# Shaping a minibinder against an antirestriction protein

This site on an antirestriction protein from Pseudomonadota poses a mixed chemical problem. Hydrophobic side chains lie along its helices, with charged residues among them and a loop of glycines and aromatics alongside. A binder has to cover the nonpolar surface without stranding the polar groups away from water or a partner.

The target sequence is: MNETTETHGIVATLVPEDRRLEILPRYFGKHMIRAEVAVYTAMSSLCATYHGGFWDYVELSNDAFYMAPRLDGPLPITCDGNGYDGEMSCDAAGIVATLFALNAMAWTTEDAKFTELYHRLLAFVPSHPEAREIFTAID

The starting minibinder, 77 residues long, is: DEELTEAAKKVLEEEYGLKPEIVIVYDEEQDKWAKIIFENFKRTKDKLVLALLVYVRVKQGFPLPEEVKLAAKKYLN

Here is the predicted structure of the unmutated complex.
């Protein structure tokens, strides 16, 4: 009878407008502006057509989050080092940009929180419809 | 505030390599956002934080609070 506990996955929930301002301090702490900038920098490197815009925040049930640009997609994404050259939805591209930014922040700050966030976000990727594209881009 | 905006842009581009893309904050959240960012600047003394605050505020058509103007003149020269 306990059909409620059958499977557990990482649930992604769009952060509503009235909670947006608490997200970056919650996950990034004192480094929140640098981390946010790292996400935008990663997107600029990945997407030649990216020229700014509004970003959504998506919380994950395993105590992480990612940022995703609210643009008309799909976006052209190129990762020269990994050989990826294709298109992704804005959501998938946002996950890729966030993973690159978290890795960069882990190296520059030596703050274990960024490594933890990286792996928690990475754990979500297999359940994403574009998991193959995401894994190829970050390889 | 154009002079301060140009100084902030210069810091973002030249010292931090940030491209001049605009971070958009909801208009109704601008004052609240600005307070949070300025408190972060006061805690960290990170010029990137102040430069981003000034640039985004002005580009979205919002005035700079006096305390932010004073900080910008002092730290974003």
């Amino acid at each position: 009878m306990n059909e409620t506990t059958e499977t557990h996955g990482i649930v992604a929930t769009l952060v509503p407008e009235d909670r947006r301002l608490e997200i970056l301090p919650r996950y990034f702490g004192k480094h929140m502006i640098r981390a946010e900038v790292a996400v935008y920098t990663a997107m600029s490197s990945l997407c030649a057509t990216y020229h700014g815009g509004f970003w959504d925040y998506v919380e994950l049930s395993n105590d992480a989050f990612y940022m995703a640009p609210r643009l008309d997609g799909p976006l052209p994404i190129t990762c020269d080092g990994n050989g990826y050259d294709g298109e992704m939805s804005c959501d998938a591209a946002g996950i890729v940009a966030t993973l690159f930014a978290l890795n960069a922040m882990a190296w520059t700050t030596e703050d274990a929180k960024f490594t933890e966030l990286y792996h928690r976000l990475l754990a979500f990727v297999p359940s994403h419809p574009e998991a193959r594209e995401i894994f190829t881009a970050i390889d | 505030d154009e002079e301060l905006t140009e100084a902030a842009k210069k810091v973002l581009e030249e010292e931090y390599g940030l491209k001049p893309e605009i971070v958009i904050v909801y208009d109704e959240e601008q004052d609240k956002w600005a307070k949070i960012i300025f408190e972060n600047f006061k805690r960290t003394k990170d010029k990137l934080v102040l430069a981003l605050l000034v640039y985004v505020r002005v580009k979205q058509g919002f005035p700079l609070p006096e305390e932010v103007k004073l900080a910008a003149k002092k730290y974003l020269n």

All structures and mutation effects here come from computational prediction, not measurement.

At the start, the binder's second helix lays K32, W33 and I36 against target L21, and I37 against target I33. Binder Y16, D46 and L48 gather around target R34, while a binder loop reaches target V37 and G53.

## Trial 1: E21S and K32W

If the binder is given E21S and K32W, it is predicted to bind far worse than the starting design. Binder E21, in the loop, only grazes target H51 and G52, whereas K32 in helix 2 rests on target L21. The variant cannot be placed reliably. Tryptophan may be too bulky where lysine's flexible chain fits, but the two mutations are not separated.

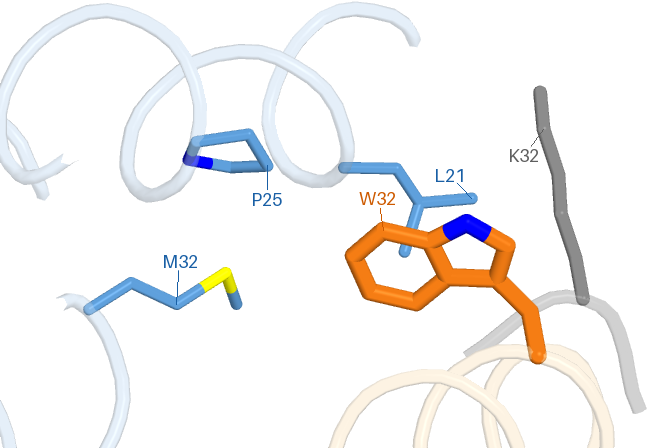
K32W beside target L21, P25 and M32, with the old side chain gray, the new one orange and target residues blue. Dashes in these pictures mark polar contacts in a single prediction; a bond that most other predictions lack is treated as absent in the text.

## Trial 2: Y26K and V49L

For predicted binding, Y26K with V49L is strongly detrimental. The binder's loop residue Y26 lightly touches target R20 and F54, and its V49, in helix 3, sits against target I33. No dependable complex emerges afterward. A positive charge near the arginine or crowding by the longer leucine could be responsible.

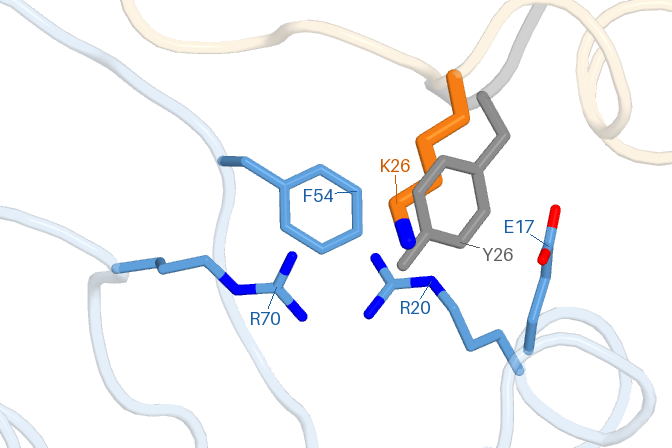
Y26K overlaid on the earlier pose, near target E17, R20, F54 and R70.

## Trial 3: L18M

The L18M variant is a weaker predicted binder than the best design so far, still the starting sequence. Binder L18 leans from the loop onto target V37, and with methionine the docking becomes uncertain. Both are hydrophobic, so shape or flexibility probably matters here.

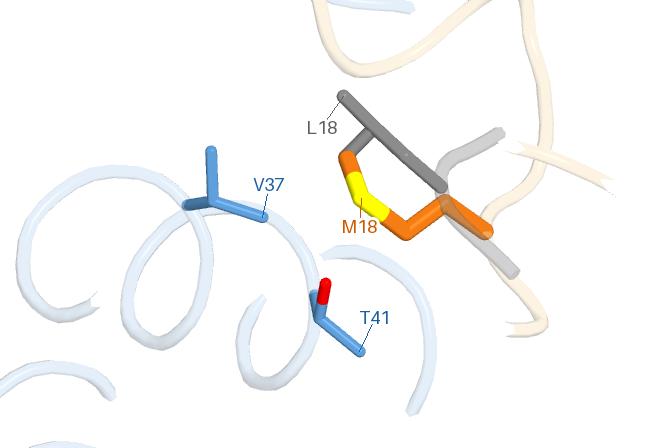
L18M beside target V37 and T41.

## Trial 4: I22P and D46E

With I22P and D46E, the design is expected to bind much worse. Both lie in binder loops: I22 brushes target G52, and D46 forms a salt bridge with target R34. The variant has no trustworthy pose. Proline restricts the backbone and glutamate moves the charge outward by a methylene, so either could upset the geometry.

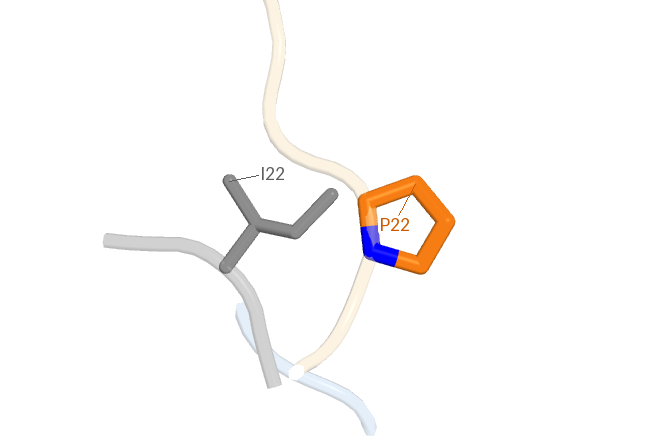
I22P overlaid on the earlier pose, with no target residue close enough to draw.

## Trial 5: E21N and I36K

Combining E21N and I36K is highly detrimental to modelled binding. Binder E21 is marginal to the interface, but I36 in helix 2 lies against target L21. Putting a charge on that leucine is a plausible cost, although the new arrangement is unresolved and the loop mutation may contribute.

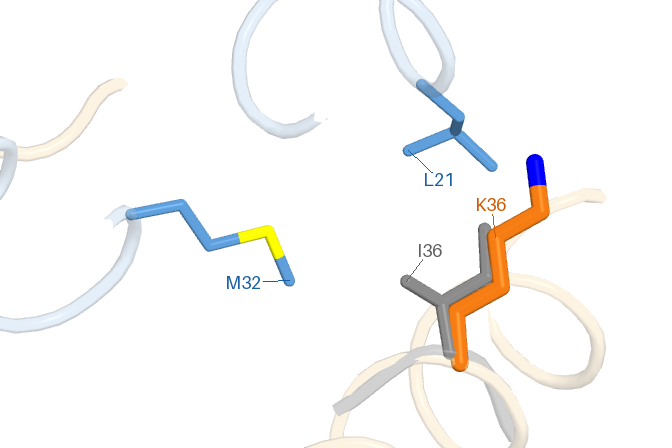
I36K overlaid on the earlier pose, beside target L21 and M32.

## Trial 6: V23W and D46Y

The variant carrying V23W and D46Y is predicted to be a far weaker binder. In the binder loop, V23 only just reaches target Y40. Tryptophan adds considerable bulk there, while tyrosine at 46 cannot keep the salt bridge to target R34. Without a credible complex, neither can be singled out.

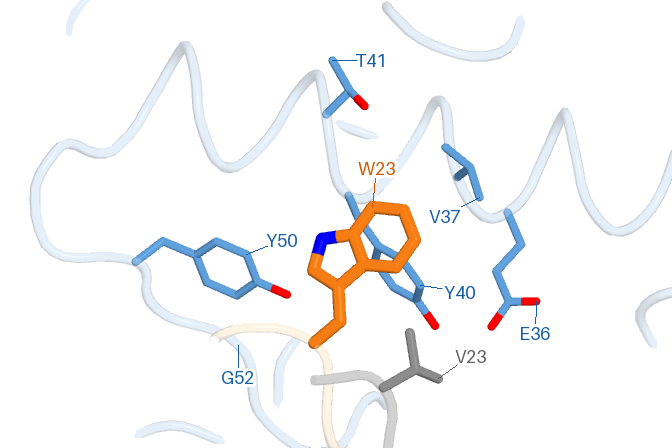
V23W overlaid on the earlier pose, with target residues including E36, V37 and Y40.

## Trial 7: V23F

Given V23F alone, the binder is expected to bind far better. Where valine skims target Y40, phenylalanine packs against target E36, V37 and Y40, and binder T44 also gains contact with target K30. The ring appears to fill space along the target helix that valine leaves open. V23F is carried forward.

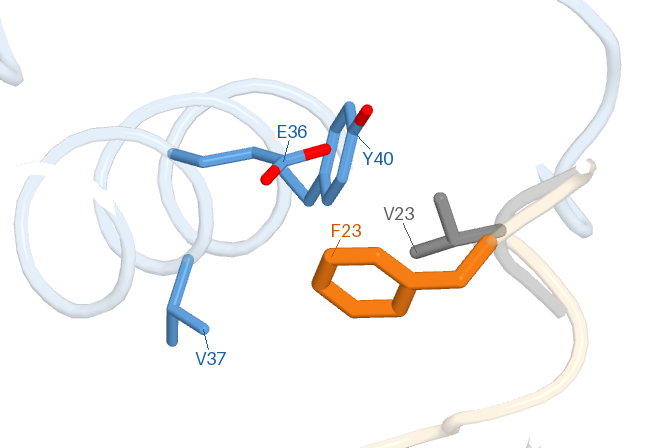
V23F beside target E36, V37 and Y40.

## Trial 8: I24E and K32W

Adding I24E and K32W is very damaging to predicted binding. Beforehand, binder I24 skirts target G53 and F54, and binder K32 lies on target L21; afterward, no binding mode is well defined. K32W has now accompanied a large loss twice, which makes it suspect, though each time it has a partner.

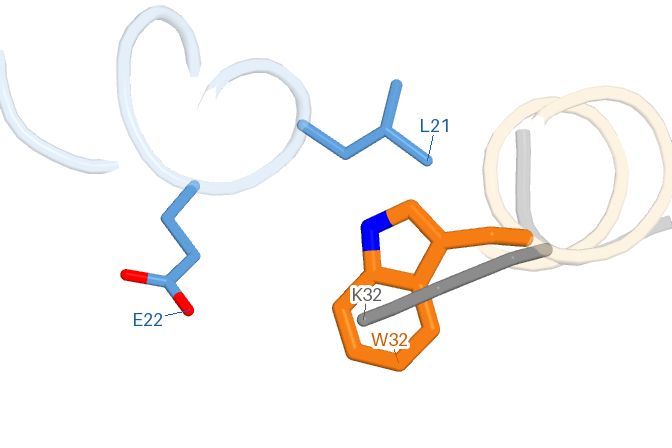
K32W overlaid on the earlier pose, near target L21 and E22.

## Trial 9: Y26S and N40D

Set against the best design so far, the Y26S and N40D variant is a much weaker predicted binder. Binder N40, in helix 2, hydrogen-bonds to the backbone of target K30. Aspartate keeps the packing on target M32 but loses that bond, probably because it lacks the amide donor.

Binder S26 makes only glancing contacts, as the tyrosine does. Elsewhere, binder T44 leaves target K30, and a new salt bridge from binder E29 to target R20 does not make up the loss.

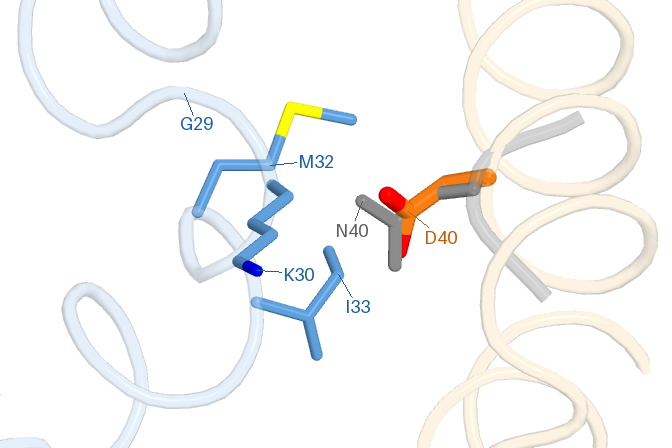
N40D among target G29, K30, M32 and I33.

## Trial 10: F23H

With F23H, the binder is expected to bind far worse. The phenylalanine covers target E36, V37 and Y40, whereas the histidine variant cannot be positioned with confidence. Histidine is smaller and more polar, so this patch seems to need more than just an aromatic ring.

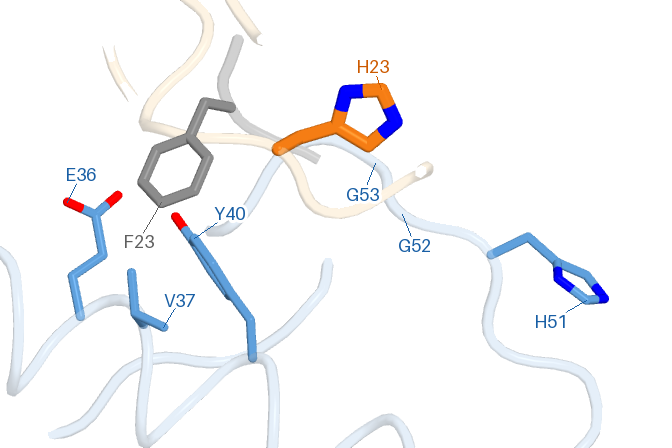
F23H with target E36, V37, Y40 and the H51 to G53 loop.

## Trial 11: L18F and E29D

For computed binding, L18F with E29D is strongly beneficial. Binder F18 keeps leucine's contact with target V37 and offers a broader face. In helix 2, the shorter D29 largely withdraws from target L21, while binder D27 gains packing on that leucine and a salt bridge to target R20. Either mutation could drive the gain, and both are carried forward.

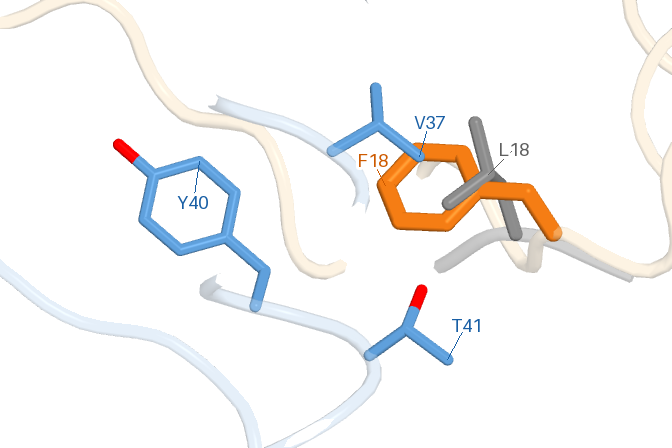
L18F beside target V37, Y40 and T41.

## Trial 12: F18N and R43E

The F18N and R43E variant is modelled as a weaker binder than the best design so far. Binder N18 finds no steady partner, and position 43 in helix 2 loosens its contact with target K30 despite now having the complementary charge.

The neighbors rearrange: binder Y16 moves from target R34 to V37, binder E15 pairs with target R34, and binder I22 trades target H51 and G52 for Y50. Lost packing at either mutated position may outweigh these adjustments.

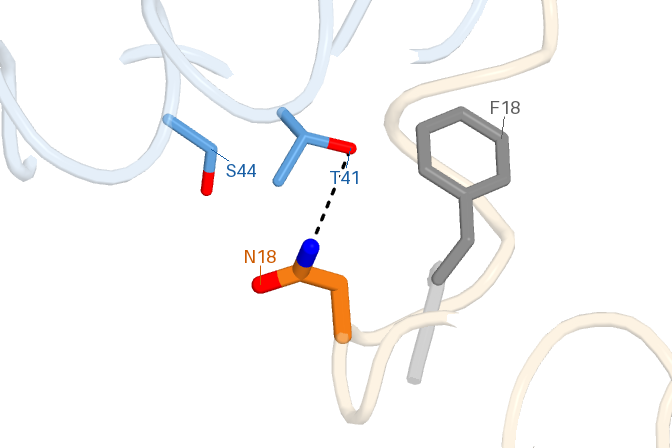
F18N near target T41 and S44, with the old binder overlaid on the new pose.

## Trial 13: F18L and I24V

If the binder takes F18L and I24V, it is predicted to bind worse. Its L18 still meets target V37, and V24 settles on target G53 and F54, where isoleucine has no steady contact. Binder D27, however, loses target R20 and L21. Since D29 is retained, the result suggests that F18 contributes, though I24V clouds the comparison.

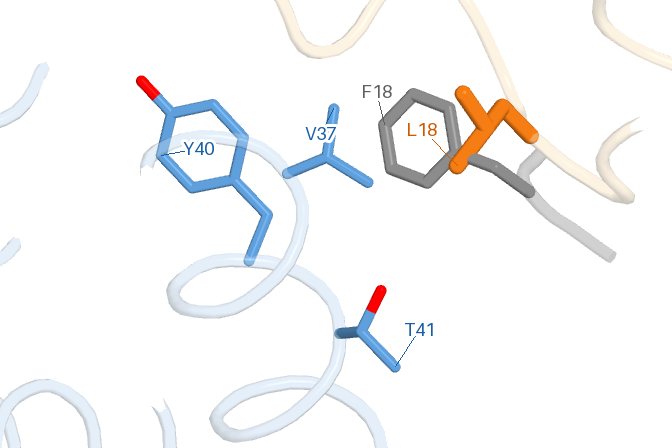
F18L beside target V37, Y40 and T41.

## Trial 14: I36L and I37V

Together, I36L and I37V are beneficial for predicted binding. Binder I36 by now only grazes target L21 and M32, whereas leucine packs against target P25 and M32. The smaller binder V37 still rests on target I33.

In the binder loop, I24 gains target G53 and F54 and Y26 gains target R20, as D27 releases target R20 and L21. Helix 2 may be seating differently, with the loop following. Both mutations are carried forward.

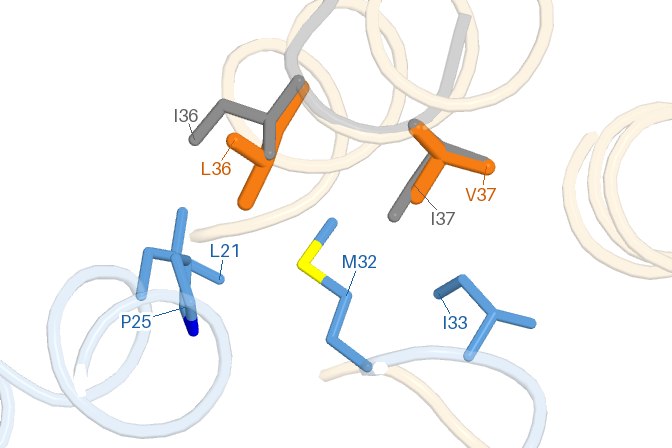
I36L and I37V with target L21, P25, M32 and I33.

## Trial 15: L48E and L52Q

The L48E and L52Q variant is a far weaker binder in the prediction, with no reliable placement. In binder helix 3, L48 lies along target R34, and L52 lightly touches target I33 and V37. Glutamate could in principle pair with the arginine, but making both leucines polar probably costs hydrophobic cover or destabilizes the binder itself.

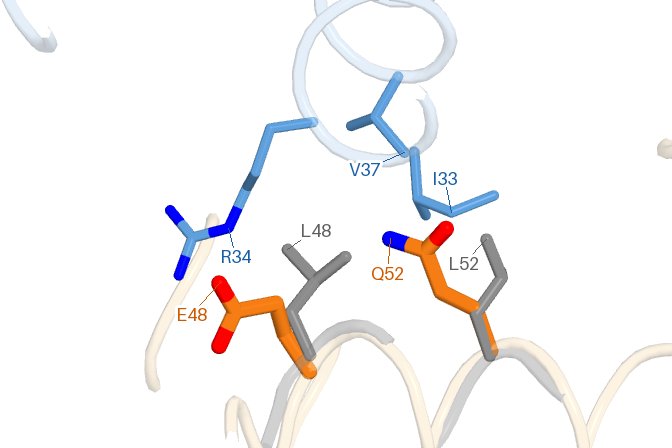
L48E and L52Q overlaid on the earlier pose, near target I33, R34 and V37.

## Trial 16: I24E and D29K

Given I24E and D29K, the design is expected to bind worse. In the best design so far, binder D29 forms a salt bridge with target R20 and packs on target L21. Lysine keeps the packing but exchanges the bridge for a hydrogen bond to the backbone of target E17. Binder E24 retains little of isoleucine's contact with target G53 and F54.

Binder F23, Y26 and E28 also lose their links to target V37, W55 and R20, respectively. Either mutation might set off this loosening.

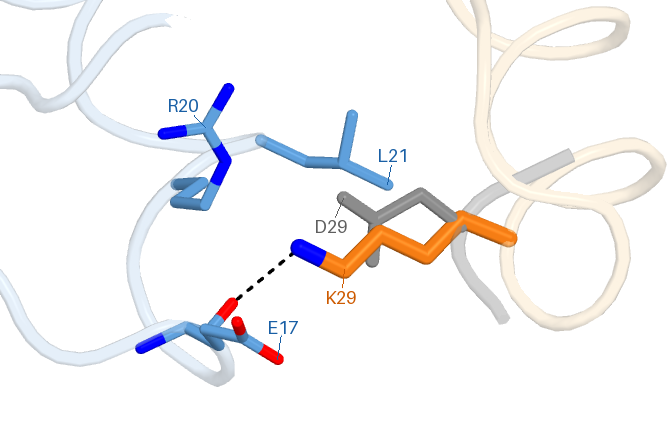
D29K beside target E17, R20 and L21.

## Trial 17: F23K and V25Q

F23K with V25Q is severely detrimental to modelled binding. Binder K23 gives up the ring's packing on target E36, V37 and Y40, and its backbone bonds instead to that of target H51 and G53. Binder Q25 lies on target G53 and F54, where valine only brushes F54.

The loop appears to shift: binder Y26 reaches target E36 and binder D27 meets target F54, while binder I22 and I24 lose packing. The new contacts apparently cannot replace the hydrophobic ones.

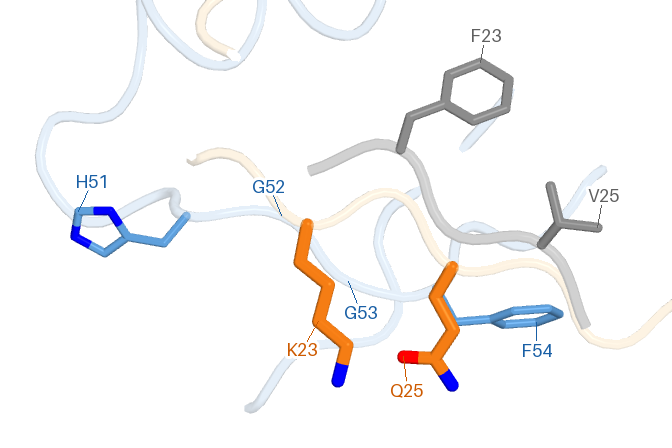
F23K and V25Q along target H51 to F54, with the old binder overlaid on the new pose.

## Trial 18: D29R

The D29R variant is a weaker predicted binder than the best design so far. Arginine keeps contact with target L21 and forms a salt bridge with target E17, but brings positive charge close to target R20, aspartate's former partner. Binder E28 also loses its bridge to R20, and binder Y26 its hydrogen bond to the backbone of target W55. Pairing with R20 thus seems worth more than pairing with E17.

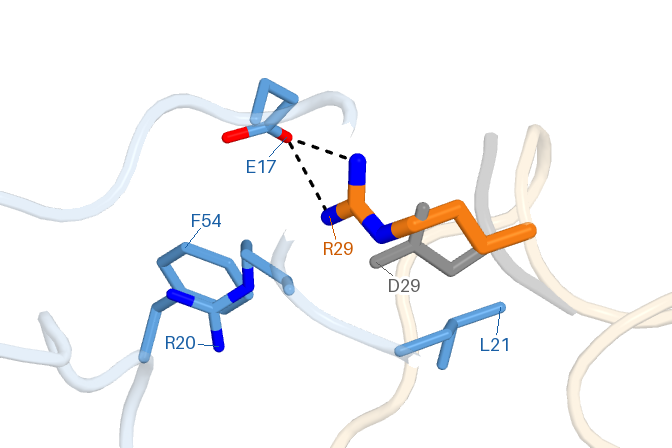
D29R among target E17, R20, L21 and F54.

## The final design and what the target wants

The best design overall comes from trial 14 and carries L18F, V23F, E29D, I36L and I37V. Its interface is confidently modelled, and it is predicted to bind far better than the start.

Its sequence is: DEELTEAAKKVLEEEYGFKPEIFIVYDEDQDKWAKLVFENFKRTKDKLVLALLVYVRVKQGFPLPEEVKLAAKKYLN

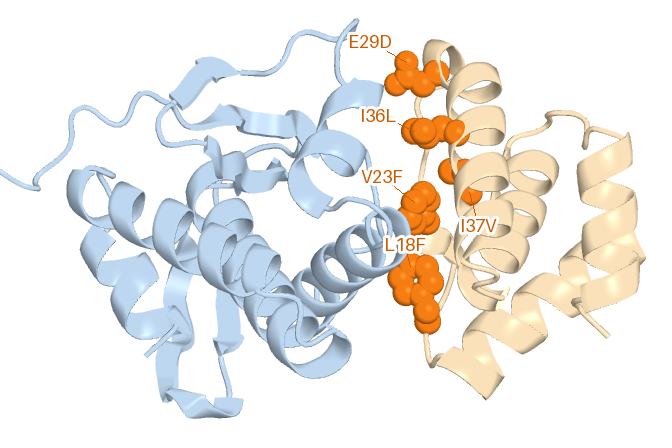
The final complex, with the target pale blue, the binder pale orange and side chains that differ from the start as orange spheres.

The predictions favor a hydrophobic binder loop. The clearest preference is phenylalanine at 23, against target E36, V37 and Y40. Phenylalanine at 18, on target V37, also looks favorable, though its support comes from paired mutations. Binder I22 and I24 cover the target's glycine-containing loop, and binder Y26 hydrogen-bonds to target R70 and the backbone of W55.

Along binder helix 2, the favored arrangement puts acids at 28 and 29 beside target R20, K32 and W33 on target L21, and aliphatic residues at 36 and 37 over target P25, M32 and I33. An amide at 40 meets the backbone of target K30. Further on, binder D46 pairs with target R34, while nonpolar L48 and V49 cover target R34 and I33.

Single mutations argue against methionine at binder position 18, histidine at 23 and arginine at 29. Paired mutations argue, less firmly, against tryptophan at 32, replacing N40 or D46, and putting charges at 23, 24, 36 or 48. Overall, the predictions favor preserving well-fitted nonpolar contacts over trading them for new polar ones.